# Side-chain changes in a minibinder against the enterocin A immunity protein

The starting design was a helical minibinder of 77 residues that laid its second and third helices against a largely helical face of the enterocin A immunity protein from Enterococcus. All structures and effects on binding described here were computed, not measured.

Target sequence: MSEEKKEIVESLVALKDSLSKIEYVDRQEIQKLIDDTIIEIQDARCEGIKISVALSKVIEKMNRSLAFNGLKLDRQTSLIWDHLKDLYDKSKRSERTAVSILKGLWGMNS

Starting binder: NLIERAKAVIASGDPEDKIKILEEMLKEARRLERLLEGPGAIGEEEYERLEEELSNLREVFANGIEAGFEQARRELQ

Here is the predicted structure of the unmutated complex.
């Protein structure tokens, strides 16, 4: 498993564990999504762009919960959440890279 | 509309058109991501609609990239 996938899985586990201390009506729904996402990312076929696609589901659910459904994070959970968002931003860089490589293979200098 | 046009170009376009549509999809994905990063700026129903659009766009993009690499690989043989 790549170092990127290892860091993401570790951050997802940390987020799931820290959420267990928080009172939130749909906490278990988020934790189930996290569990399913860990399984998806640990699959050997989950590489490249697929990592950011899988991770985006957790990011979007968290954003919706924070914005519209009353989720409040304590300080520790907020730090874990910020780190996961950073890993997500880094995982999206593979998308631009893939286009650039394909341009190079087809001789389109940019 | 972008998603449907992208599917057509990915299926049958030449390399220049494929690169152009892939770049357009990335630009649109980044625009949607910025809209979704502003919590409370849009209503929940609009947020969910934009989330679905972004999800579909990413899937088409990923498929387009995979198809493009496969095409390039065959052309090098």

The binder's Phe61, Ala62, Ile65 and Phe69 covered a nonpolar stretch of the target that included Ile49, Ala98, Val99 and Leu102, while binder Ile19 and its neighbors gathered around target Trp106. The rest of the interface was more polar, with the binder's Glu23, Arg30, Glu33, Glu51 and Arg58 forming salt bridges to the target's Lys103, Glu95, Lys92, Arg64 and Glu60, respectively. Each step made changes to the running best binder and was compared with it.

## Step 1: Phe61Leu + Gln71Met

In helix 3, Phe61 lay against target Ile49, Glu95 and Val99, and Gln71 against target Trp106. Changing them to leucine and methionine was predicted to be harmful, and the starting design stayed. Met71 still met the tryptophan, but Leu61 reached only target Ile49, and binder Arg30 lost its salt bridge. Although binder Leu22 and Leu26 picked up target Val99, leucine may have been too small to replace the ring.

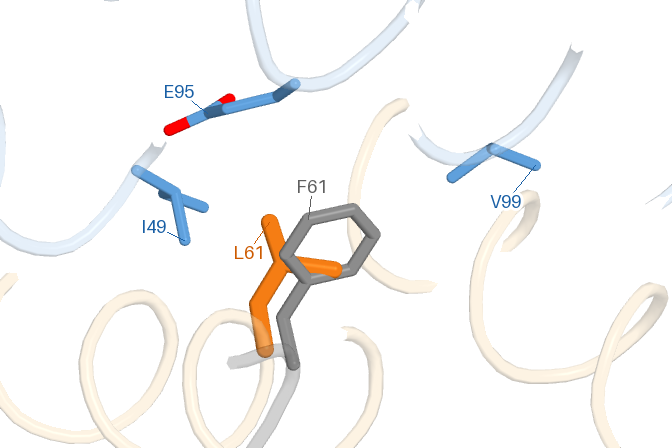
Phe61Leu beside target Ile49, Glu95 and Val99, with the old side chain gray, the new one orange and target residues blue. Dashes in these pictures mark polar contacts in a single prediction; the text goes by what most predictions agree on, which may be fewer bonds.

## Step 2: Pro15Lys + Ala62Val

Pro15 in helix 2 touched target Trp106, and Ala62 in helix 3 touched target Ile49. With lysine and valine there, the design was more likely to bind, by the model, and became the running best. Both positions kept their partners, while binder Glu75 lost a hydrogen bond to target Trp106. Valine may have covered the isoleucine more fully, and lysine's long chain can lie along an aromatic ring, but neither change was tried alone.

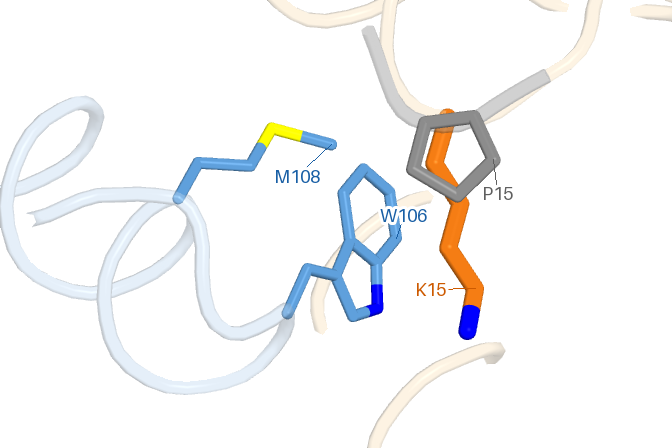
Pro15Lys with target Trp106 and Met108.

## Step 3: Ile65Glu + Ala72Ser

Two helix 3 residues became polar: Ile65, which sat among target Ile49, Ala98 and Val99, and Ala72, which rested on target Leu105. By the model, the result was far less likely to bind, and it was discarded. The binder could no longer be placed reliably, so its contacts were unknown. Burying a charge among nonpolar side chains was a plausible cause, though the serine may have contributed.

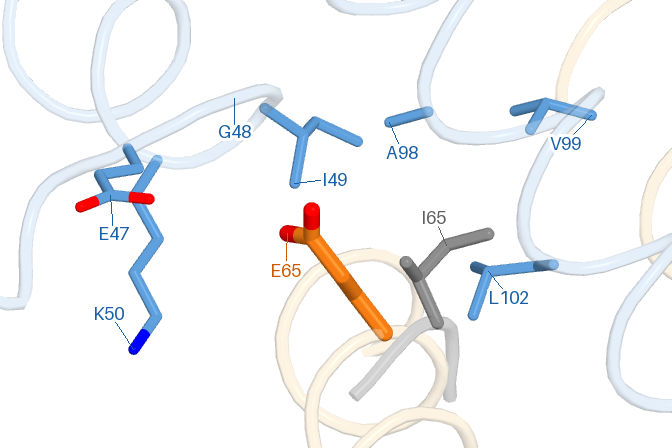
Ile65Glu amid target residues including Ile49, Ala98, Val99 and Leu102.

## Step 4: Ala72Trp

Ala72, next to target Leu105, was enlarged to tryptophan. The change was predicted to be harmless but offered no advantage and was not kept. Trp72 touched both Leu105 and Trp106 of the target, while binder Phe69 lost contact with target Ala98, so gain and loss may have cancelled.

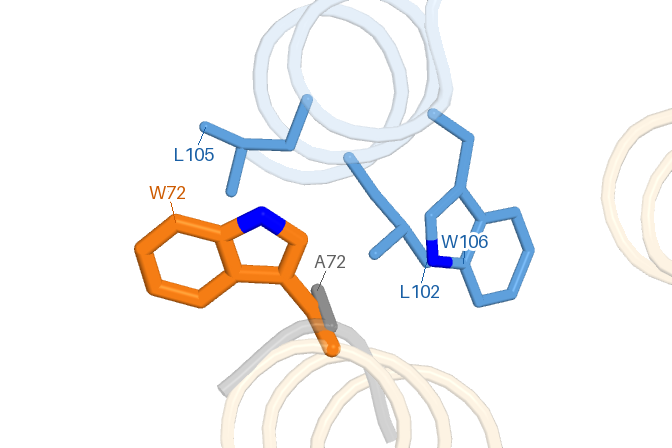
Ala72Trp with target Leu102, Leu105 and Trp106.

## Step 5: Arg58Trp

Tryptophan replaced Arg58, a helix 3 residue that donated a hydrogen bond to target Tyr88. This was predicted to be very harmful, and arginine stayed. Trp58 leaned on target Glu95 without making that bond, and binder Glu48 no longer rested against target Arg64. A rigid, neutral ring probably suited this polar region less than a long, flexible, positively charged side chain did.

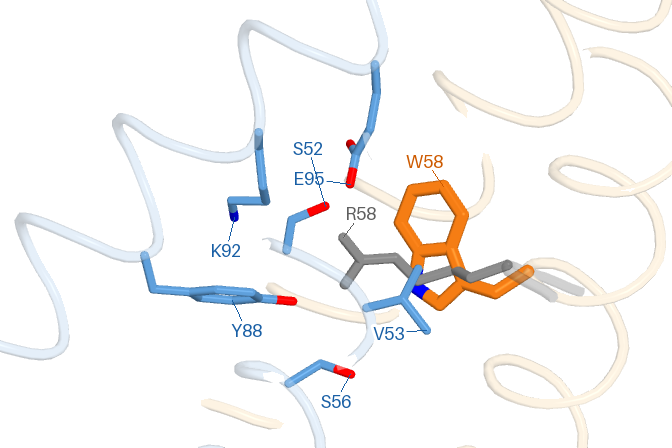
Arg58Trp among target residues including Ser56, Tyr88, Lys92 and Glu95.

## Step 6: Gly68Leu

Gly68 in helix 3, which only grazed target Leu102 and Trp106, became leucine. The model found the variant about as likely to bind, so it was not adopted. Leu68 engaged both residues, binder Leu22 reached target Val99, and binder Glu75 regained its hydrogen bond. However, binder Ile65 and Ala72 parted from target Val99 and Leu105, respectively, suggesting that the added bulk merely redistributed the packing.

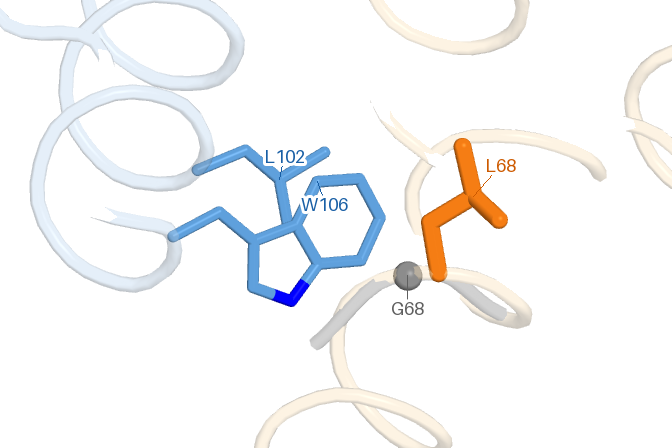
Gly68Leu facing target Leu102 and Trp106.

## Step 7: Ile19Trp + Leu22Val

In helix 2, Ile19 nestled among target Leu102, Lys103, Trp106 and Met108, while Leu22 brushed target Val99 and Leu102. Enlarging the first and shortening the second left the design less likely to bind, by the model, and both changes were dropped. Val22 contacted target Val99, but Trp19 kept only target Lys103 and Trp106, and binder Glu23 lost its salt bridge to that lysine. The indole may have fitted poorly where isoleucine had been.

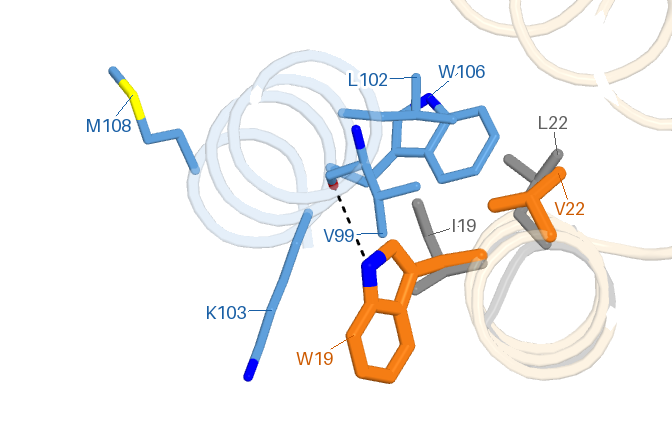
Ile19Trp + Leu22Val with target Val99, Leu102, Lys103, Trp106 and Met108.

## Step 8: Glu16Asp

Glu16 in helix 2, lying against the target's loop residue Met108, was shortened to aspartate. Predicted binding was essentially unchanged, and the running best stood. Asp16 scarcely reached the methionine, which suggested that this contact mattered little.

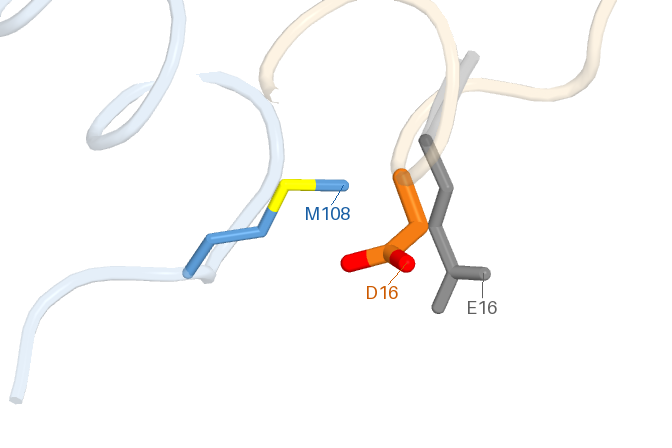
Glu16Asp next to target Met108.

## Step 9: Gly43Phe + Arg58Ser

Phenylalanine replaced Gly43, a loop residue at the fringe of target Phe68, and serine replaced Arg58, the hydrogen-bond partner of target Tyr88. The pair was predicted to be severely harmful and was rejected. No dependable bound arrangement emerged. Serine was probably too short to stand in for arginine, consistent with step 5, although this step alone could not separate the changes.

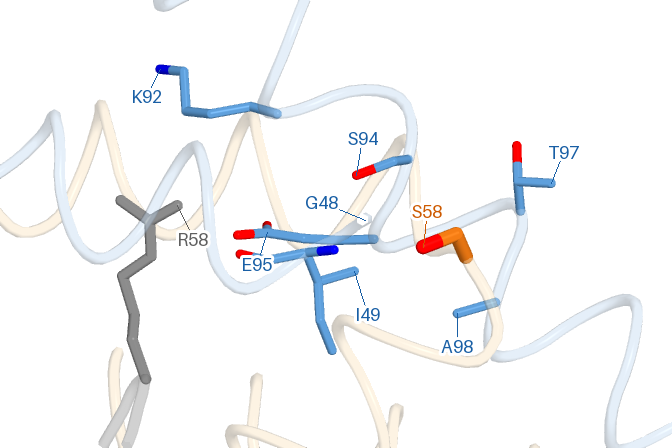
Arg58Ser, laid onto the earlier design's pose, with target residues including Ile49, Lys92 and Glu95.

## Step 10: Glu16Trp + Glu48Lys

Glu16 touched target Met108, and Glu48 in helix 3 lay along target Arg64 in a salt bridge. Introducing tryptophan and lysine was predicted to be harmless, though neither was carried forward. Both new residues touched the same partners, the salt bridge disappeared, and binder Glu75 again bonded to target Trp106. The ion pair seemed dispensable, perhaps because binder Glu51 could pair with the same arginine.

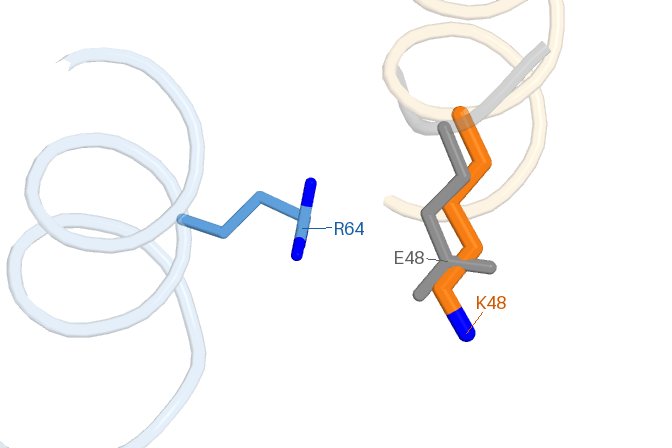
Glu48Lys beside target Arg64.

## Step 11: Gly43Phe + Glu48Tyr

Aromatic residues replaced Gly43, near target Phe68, and Glu48, paired with target Arg64. By the model, binding was about as likely as before, and the running best was retained. Phe43 found no lasting partner, and Tyr48 lay against the arginine without a salt bridge. Tolerance of Gly43Phe here pointed to Arg58Ser as the likelier source of harm in step 9.

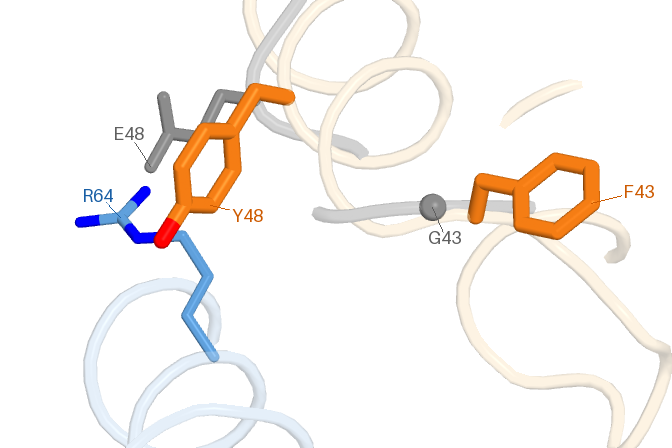
Gly43Phe + Glu48Tyr with target Arg64.

## Step 12: Ser55Asp

Ser55 in helix 3, which had no consistent contact with the target, became aspartate. The change was predicted to be helpful and entered the running best. Asp55 sat near target Glu60, where like charges should repel, so its contacts did not explain the gain. One possibility was that it helped orient binder Arg58, about a helical turn away.

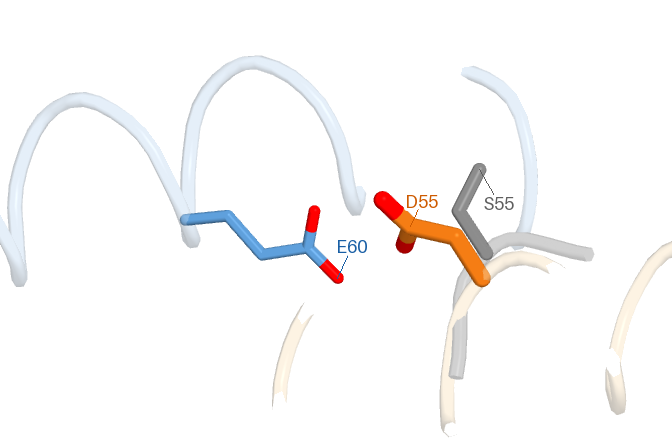
Ser55Asp near target Glu60.

## Step 13: Glu4Ala + Tyr47Phe

Glu4 in helix 1 lay outside the interface, whereas Tyr47 in helix 3 rested on target Arg64 and Phe68. Trimming both was predicted to be harmless, and the variant was set aside. Ala4 remained out of contact. Phe47 kept the tyrosine's partners and added target Asn63, while binder Glu51 packed less closely with target Arg64. The hydroxyl appeared unnecessary.

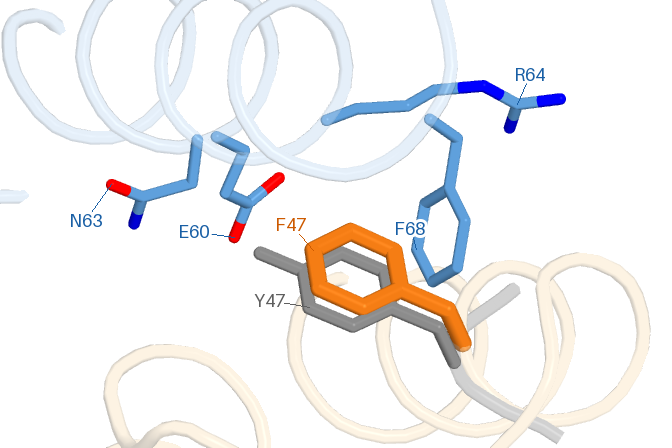
Tyr47Phe with target Glu60, Asn63, Arg64 and Phe68.

## Step 14: Glu51Asp + Phe69Val

Two helix 3 side chains were shortened. Glu51 had touched target Glu60 and bridged to target Arg64, and Phe69 had spanned target Ala98, Ile101, Leu102 and Leu105. The model judged this design less likely to bind, and it was not kept. Asp51 stayed beside the like-charged glutamate but lost the arginine, and Val69 only skimmed target Leu102. Either loss of reach could have been responsible, and a new contact between binder Pro39 and target Ala67 did not compensate.

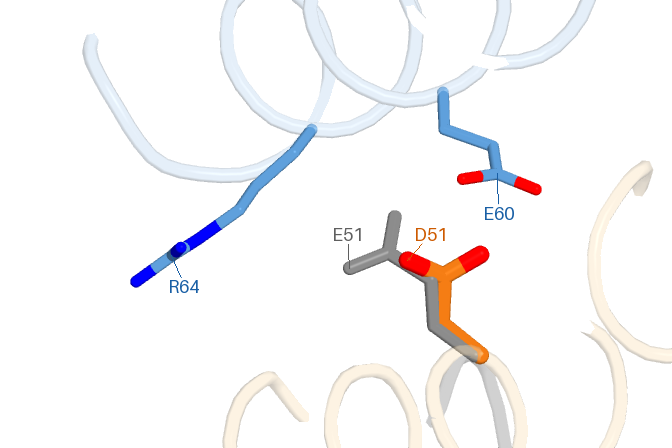
Glu51Asp with target Glu60 and Arg64.

## Step 15: Leu26Phe + Phe61Asp

Leu26 in helix 2 met target Glu95 and Arg96, and Phe61 covered target Ile49, Glu95 and Val99. Changing them to phenylalanine and aspartate made binding far less likely, by the model, so both were abandoned. Phe26 contacted target Glu95 and Val99, but binder Ile65 lost that valine, and Asp61 gave up the ring's packing while bringing its charge near target Glu95. Together with step 1, this suggested a need for a large nonpolar residue at binder position 61, although neither step isolated it.

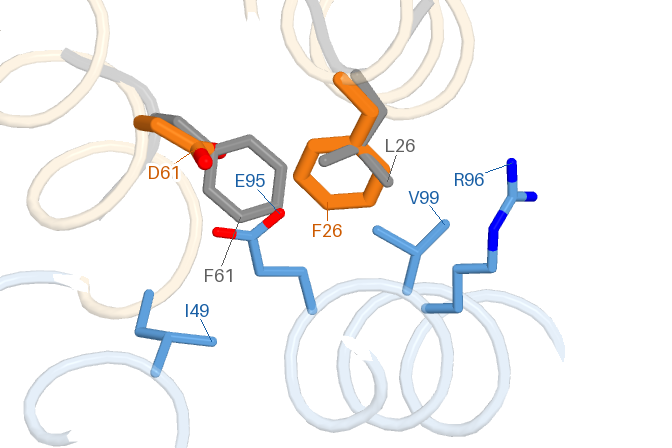
Leu26Phe + Phe61Asp with target Ile49, Glu95, Arg96 and Val99.

## Step 16: Arg30Lys + Glu48Asp

Arg30 in helix 2 bonded to the backbone of target Lys92 and paired with target Glu95, while Glu48 paired with target Arg64. These charge-preserving changes were predicted to be harmless, leaving the running best in place. Asp48 kept its salt bridge, but Lys30 made no persistent contact. The arginine's interactions were apparently expendable, or were offset by a new hydrogen bond between binder Glu33 and target Tyr88.

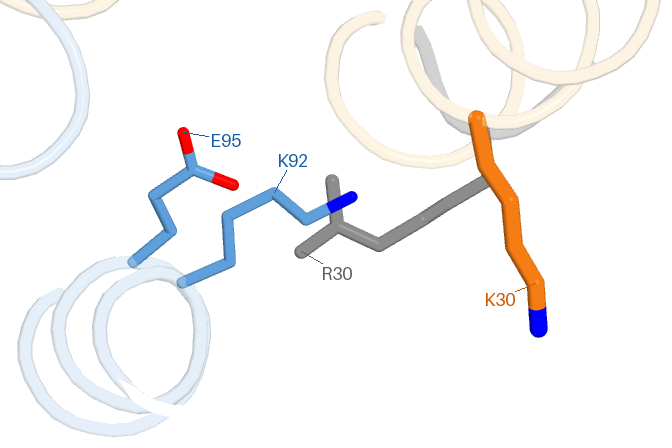
Arg30Lys with target Lys92 and Glu95.

## Step 17: Asn56Asp

Asn56 in helix 3, without a regular partner on the target, became aspartate. The predicted effect was neutral, and the change was not retained. Asp56 also stayed clear of the target, suggesting that extra negative charge on this helix was not in itself useful.

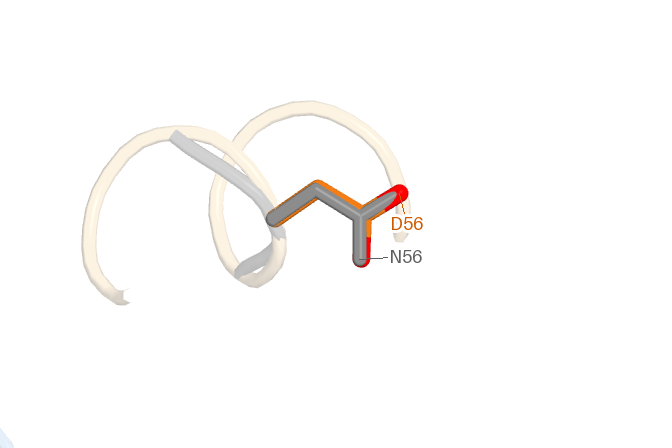
Asn56Asp, with no target residue close enough to be drawn.

## Step 18: Glu44Ile + Asp55Lys

Two acids in helix 3 were replaced: Glu44, against target Phe68, and Asp55, near target Glu60. The combination was predicted to be harmful and was dropped. Ile44 kept the phenylalanine contact, but Lys55 formed no stable pair with the glutamate. Binder Arg58 left target Glu60 for target Ser52 and Glu95, and binder Glu51 lost packing against target Arg64. The shift fitted the idea that an acid at position 55 steadied the binder's arginine, though Glu44Ile could not be excluded as a cause.

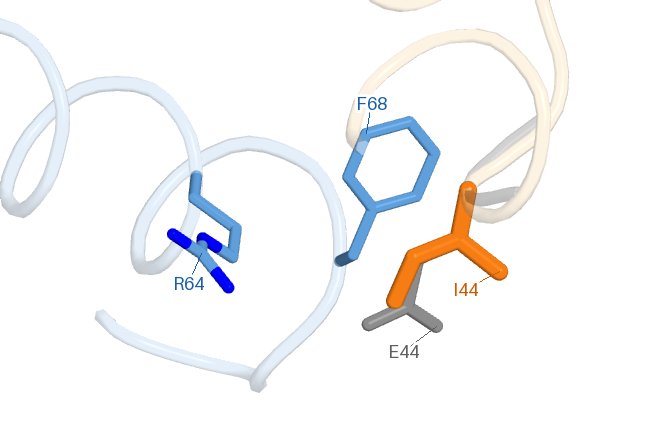
Glu44Ile with target Arg64 and Phe68.

## Final design: Pro15Lys + Ser55Asp + Ala62Val

The best design overall carried the changes from steps 2 and 12. By the model, it was far more likely to bind than the starting design, and its interface was predicted with confidence.

Final binder: NLIERAKAVIASGDKEDKIKILEEMLKEARRLERLLEGPGAIGEEEYERLEEELDNLREVFVNGIEAGFEQARRELQ

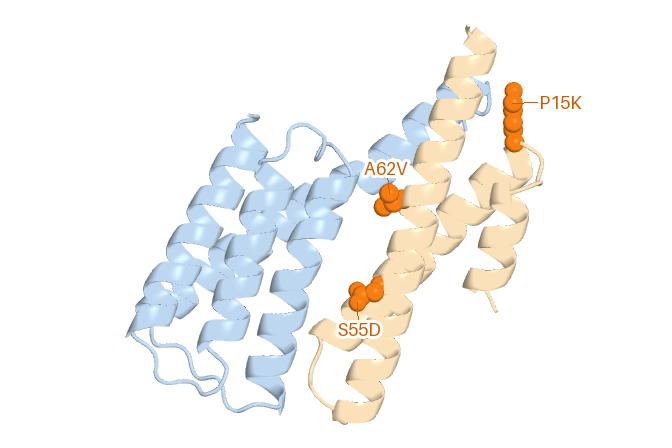
The final complex, with the target pale blue, the binder pale orange and side chains that differ from the start as orange spheres.

## What the predictions favored

The predictions favored a nonpolar face on the binder, made of Phe61, Ile65 and Phe69, over target Ile49 and the target helix from Ala98 to Leu105, with binder Ile19 beside target Trp106. Variants that shrank or charged that face, or put tryptophan at position 19, fared worse, though each carried a second change. Binder Lys15 and Val62 were favored as a pair, whereas more bulk at position 68 or 72 brought no predicted gain.

On the polar side, the clearest preferences were for binder Arg58, which in the final design reached target Ser56, Glu60 and Tyr88, and for binder Asp55 despite the like charge nearby. Binder Glu51 may also have needed its full length to reach target Arg64, while binder positions 16, 30, 47 and 48 tolerated the changes tried. Above all, the predictions argued against replacing the binder's Arg58 or placing an acid at its position 61 or 65.